The target is an EamA domain-containing protein from leotiomyceta.

Target sequence: MVSPVQITITAFGVSAFVSGVSTLINPSYTLEFLNLPLAALPSVRGNALAAIGMGIYYSLAAYQNNTAFFAASVPMRLLSASIFWVQGWQVASIWEGTGSIATGLALLWQLRLEKNKNE

Starting minibinder sequence: SLPALKKFLKAHKALDDFFMKSIKDVLEYQEEEKKKTKAAGDGEDAKKKIENIEDQKEQAKKLKVQFLVFHFEFVMASTYLLLNA

All structures and binding outcomes here are computed predictions, not laboratory measurements.

With Phe19 to Leu in its first helix, the binder is predicted to underperform the starting design, our initial reference. The phenylalanine rests against target Ser43, while the leucine candidate cannot be placed reliably on the target. Perhaps the smaller side chain covers too little of the target helix.

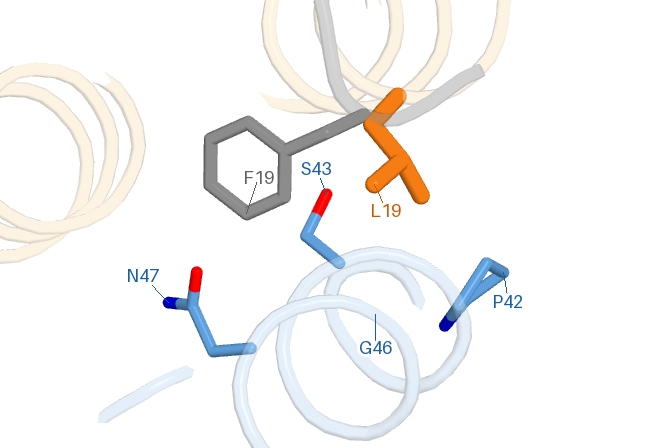
Binder Phe19 to Leu near target Pro42, Ser43, Gly46 and Asn47, with the old side chain gray, the new one orange and target residues blue. The close-ups each come from a single predicted structure, whose polar contacts are dashed; the text goes by what most predictions agree on, which may be fewer bonds.

Against the reference, the Ser22 to Asn candidate loses on predicted affinity. This first-helix serine lies against target Pro42 and Ser43, hydrogen bonding to both the side chain and backbone of Ser43. Asparagine yields no trustworthy complex; it is polar too, but may be too long to reproduce that geometry.

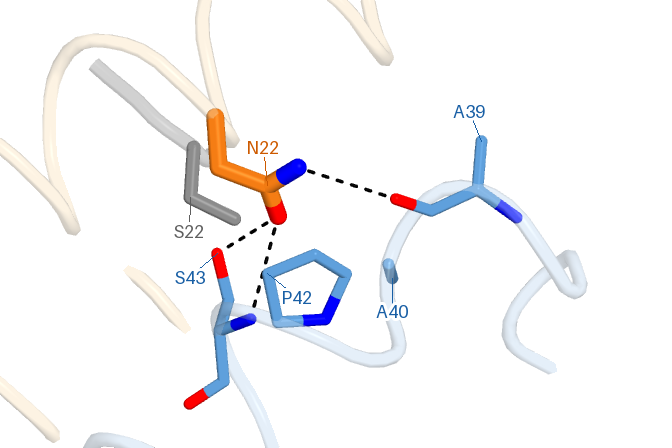
Binder Ser22 to Asn beside target Ala39, Ala40, Pro42 and Ser43.

Phe67 to Asn and Ser78 to Phe, both in the second helix, are together expected to impair binding. Phe67 covers target Gly46 and Ala50, small residues that leave room for a ring, and Ser78 meets target Tyr57. The new binding mode is uncertain, and either lost hydrophobic cover or crowding at the tyrosine could be responsible.

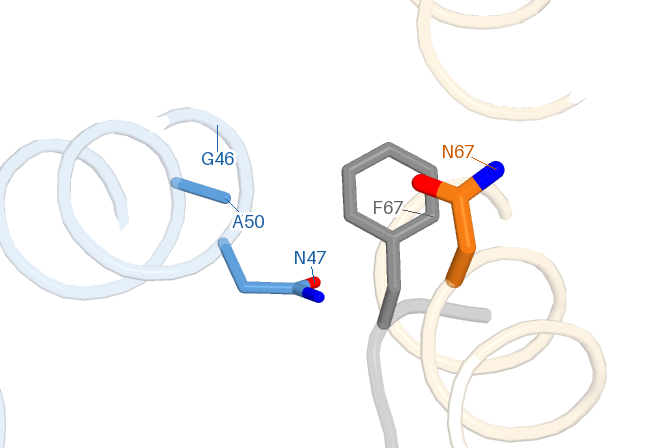
Binder Phe67 to Asn opposite target Gly46, Asn47 and Ala50.

With Phe18 to Ile in place, the modelled binder underperforms the reference. Phe18 leans from the first helix onto target Pro42, and aromatic faces generally pair well with proline rings. Branched isoleucine may match that surface poorly, though there is no dependable structure to check.

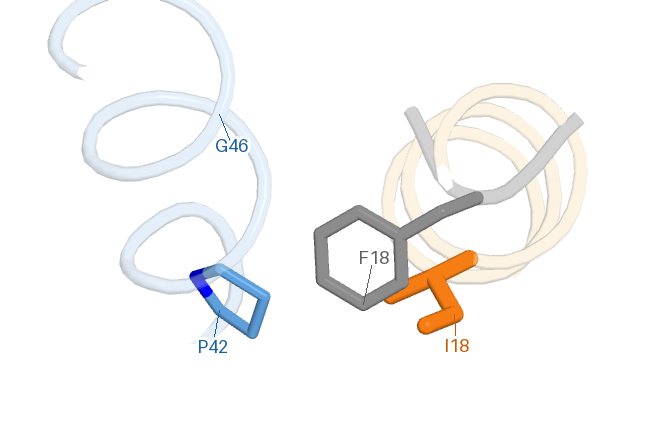
Binder Phe18 to Ile near target Pro42 and Gly46.

Against the reference, the Phe74 to Met candidate wins on computed affinity. From the second helix, methionine keeps the ring's contacts with target Gly53, Met54 and Tyr57 and also reaches Ala50, suggesting that a flexible chain follows this surface better. Elsewhere, binder His12 meets target Tyr57, binder Leu15 meets target Leu49, and the backbone of binder Leu81 hydrogen bonds to target Gln64. This candidate becomes the reference.

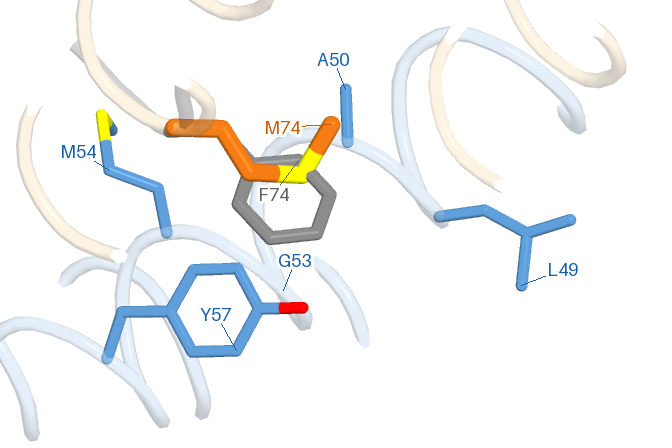
Binder Phe74 to Met among target Leu49, Ala50, Gly53, Met54 and Tyr57.

Gln56 to Leu is predicted to impair binding severely. The second-helix glutamine lies along Asn35 and Pro37 in a target loop, whereas the leucine candidate finds no convincing placement. This partly polar loop may prefer an amide to a branched hydrocarbon, but the contacts hardly explain so large a loss.

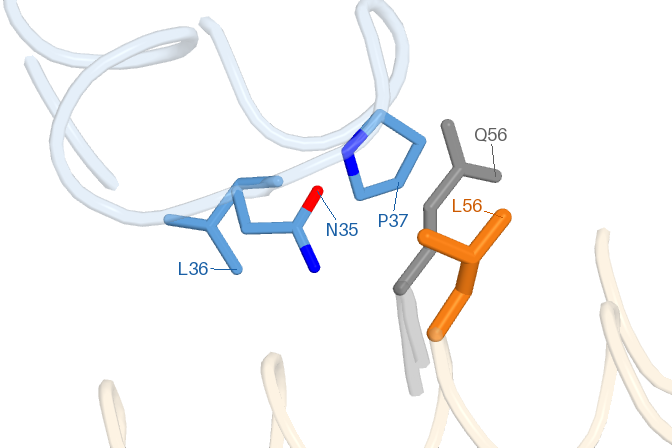
Binder Gln56 to Leu beside target Asn35, Leu36 and Pro37.

With His12 to Asn and Gln59 to Leu in place, the binder falls far below the reference in predicted affinity. His12, on the first helix, touches and hydrogen bonds to target Tyr57; Gln59, on the second, lies against target Leu34 and Leu36. Leucine looks a reasonable partner for those leucines, yet no reliable complex emerges, and the loss cannot be assigned to either edit alone.

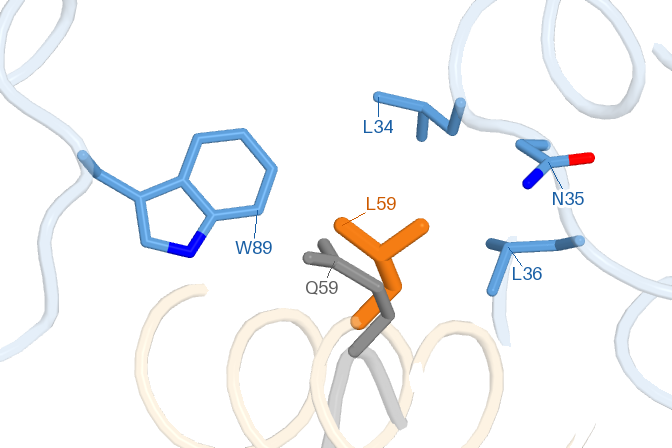
Binder Gln59 to Leu with target Leu34, Asn35, Leu36 and Trp89.

Against the reference, the candidate carrying Asn52 to Ala and Phe72 to Leu roughly ties on predicted affinity. Both edits are in the second helix: alanine gives up a hydrogen bond to target Asn35, while leucine preserves the contact with target Met76. Binder Asp55 also loses its bond to Asn35, and packing elsewhere shows both gains and losses. Neither edit is kept.

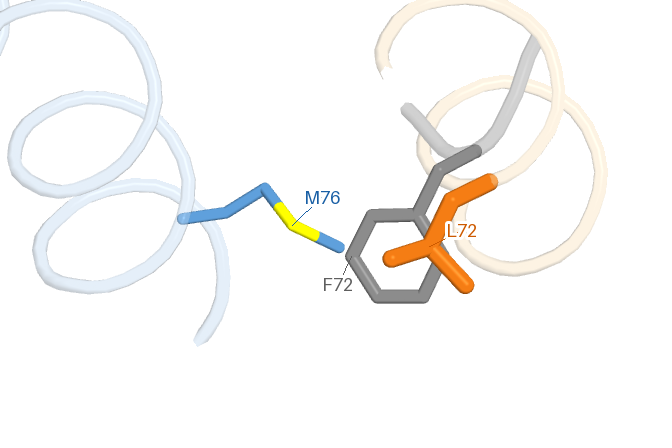
Binder Phe72 to Leu next to target Met76.

Ser22 to Leu is expected to weaken binding. Leucine cannot supply the serine hydroxyl's hydrogen bonding at target Ser43, and the candidate's position on the target is unresolved. Since asparagine also loses here, the site seems to need a small side chain, with polarity alone insufficient.

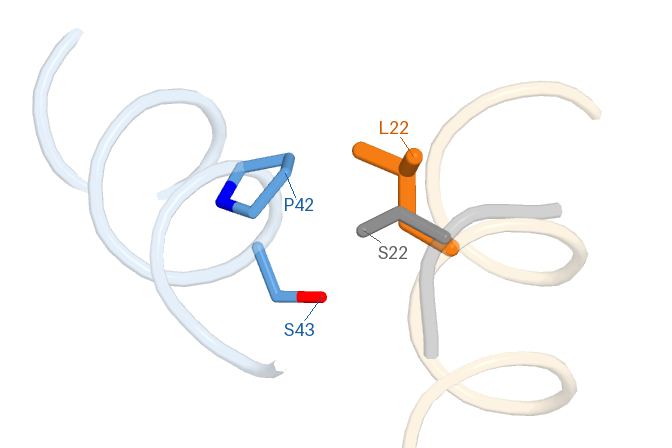
Binder Ser22 to Leu near target Pro42 and Ser43.

With Gln30 to Leu in place, the binder is predicted to outperform the reference. Either side chain reaches from the first helix to target Pro37, but leucine plausibly suits the nonpolar ring better. Binder Tyr29 now touches that proline too. The edit is carried forward.

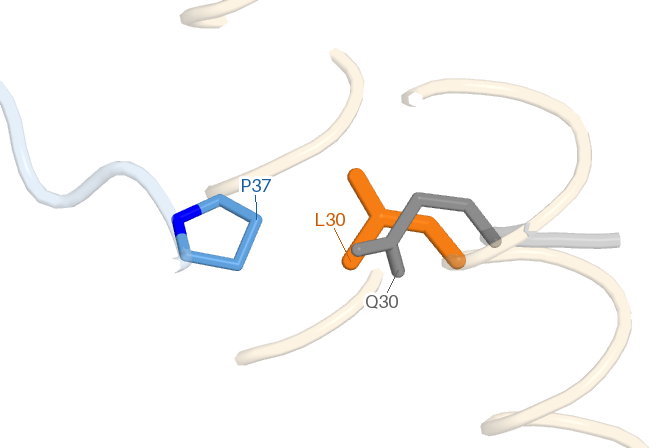
Binder Gln30 to Leu beside target Pro37.

Against the reference, the candidate combining Gln66 to Met and Leu81 to Val wins on modelled affinity. Midway along the second helix, methionine retains glutamine's contact with target Trp89 and adds Phe84, a favorable aromatic setting for sulfur. Near the helix end, where leucine touches target Leu60, valine nestles among Tyr57, Leu60, Ala61 and Gln64, its backbone hydrogen bonding to Gln64. Binder His12 and Met74 lose their packing against target Tyr57. Either edit could drive the gain, and both enter the reference.

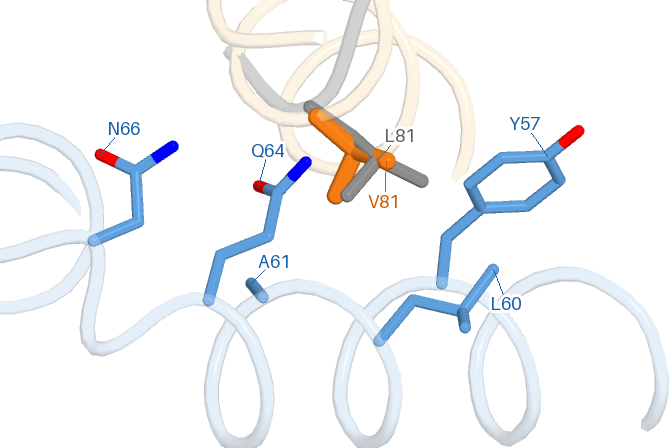
Binder Leu81 to Val among target Tyr57, Leu60, Ala61, Gln64 and Asn66.

Tyr29 to Ile makes essentially no difference to predicted binding. The first-helix tyrosine spans target Pro37 and Ala39, whereas isoleucine only grazes Ala39. New contacts, from binder Val26 to target Ala39 and binder Phe70 to target Trp95, may compensate. The reference keeps its tyrosine.

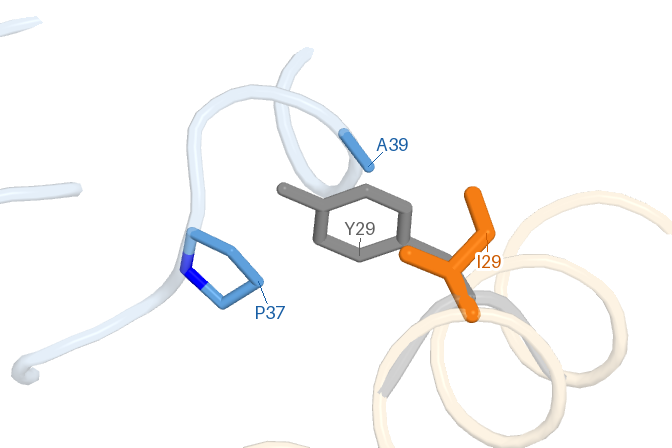
Binder Tyr29 to Ile near target Pro37 and Ala39.

With Asn52 to Glu in place, the binder is expected to match the reference. The hydrogen bond to target Asn35 disappears, and glutamate finds no lasting partner. As with the earlier alanine, this suggests that the bond contributes little. The reference is unchanged.

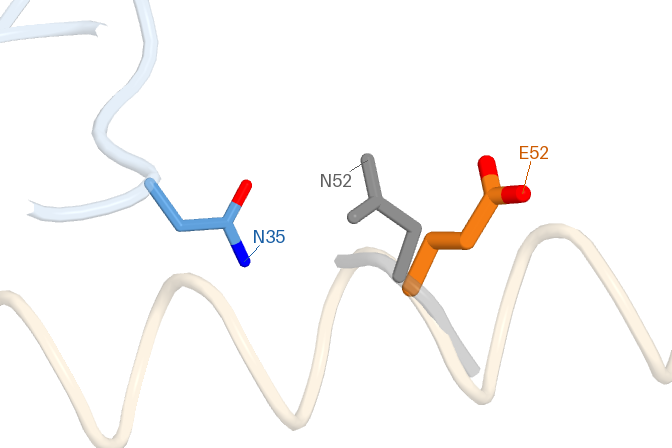
Binder Asn52 to Glu with target Asn35.

Against the reference, the Met76 to Ala candidate ties on computed affinity. This second-helix residue faces the target's own Met76, and alanine still touches it, so the longer side chain appears dispensable. The edit is not retained.

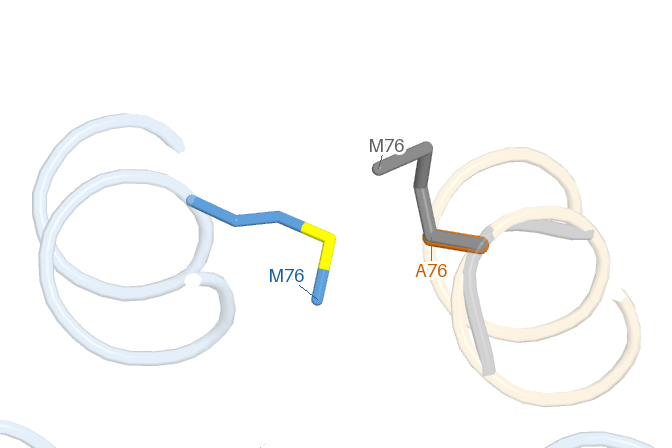
Binder Met76 to Ala opposite target Met76.

Asp55 to Lys is predicted to improve binding. This charge reversal in the second helix removes a hydrogen bond to target Asn35, and lysine makes no persistent contact, so the local picture does not explain the gain. The effect may be indirect: binder Gln59 now hydrogen bonds to the backbone of target Leu34, and binder Lys62 trades a bond to the backbone of target Gln87 for one between its own backbone and target Trp89. Lys55 joins the reference.

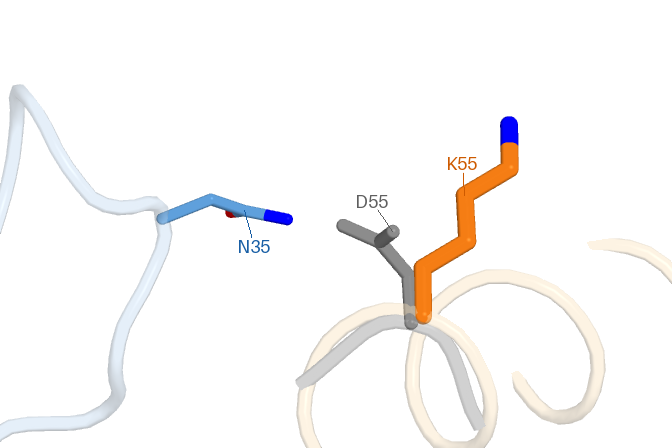
Binder Asp55 to Lys with target Asn35.

With Phe8 to Ala and Val65 to Thr in place, the modelled binder outperforms the reference. In the first helix, alanine only brushes target Tyr57, as phenylalanine does. In the second, threonine keeps valine's contact with target Gln87, and its hydroxyl may better suit that polar neighbor. Binder Leu82 also gains contact with target Tyr57. The contributions cannot be separated, and both edits are kept.

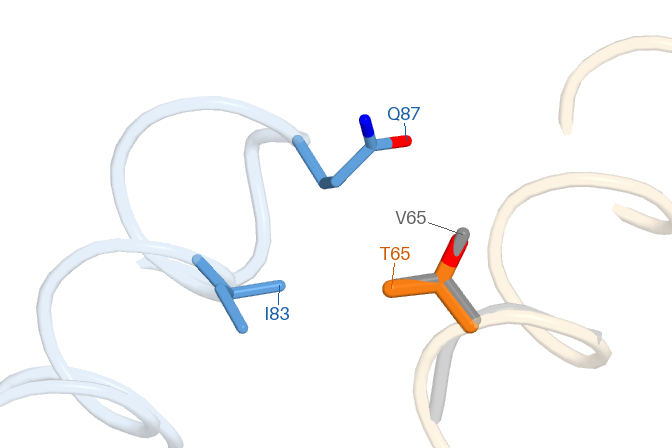
Binder Val65 to Thr near target Ile83 and Gln87.

The best design overall carries Phe8 to Ala, Gln30 to Leu, Asp55 to Lys, Val65 to Thr, Gln66 to Met, Phe74 to Met and Leu81 to Val. Its predicted binding is far better than that of the start, and its interface is modelled with confidence.

Final sequence: SLPALKKALKAHKALDDFFMKSIKDVLEYLEEEKKKTKAAGDGEDAKKKIENIEKQKEQAKKLKTMFLVFHFEMVMASTYVLLNA

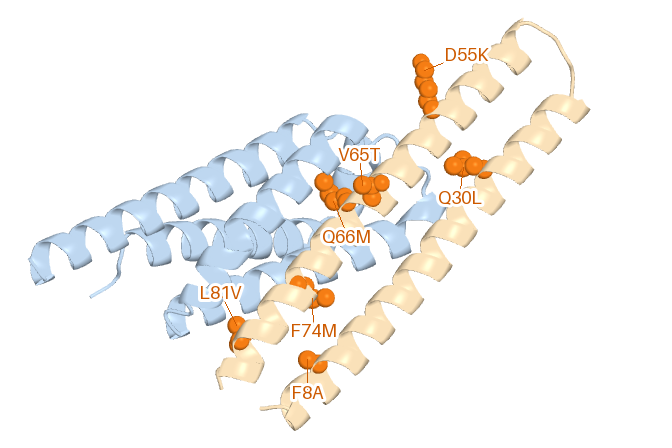
The whole final complex, with the target pale blue, the binder pale orange and side chains that differ from the start as orange spheres.

For this target, the predictions favor a pair of helices presenting a largely hydrophobic face. Binder Phe18, Phe19 and Phe67 lay rings over the target stretch from Pro42 to Ala50, with little Ser22 hydrogen bonding to target Ser43. Binder Leu63, Phe70, Glu73 and Tyr80 also make extensive contact, though no candidate tests them. Flexible methionine is preferred at binder position 74, leucine at 30, glutamine at 56 and lysine over aspartate at 55. Met66 with Val81, and Ala8 with Thr65, are supported only as pairs. Binder positions 29, 52, 72 and 76 tolerate the replacements tried, and hydrogen bonds to target Asn35 appear expendable.

The predictions argue against trading the binder's rings at 18 or 19 for branched aliphatic chains, enlarging Ser22, or combining Asn67 with Phe78. They most strongly disfavor leucine at binder position 56 and the pairing of Asn12 with Leu59, so even on this hydrophobic target, replacing a polar contact with a greasy one has to be judged site by site.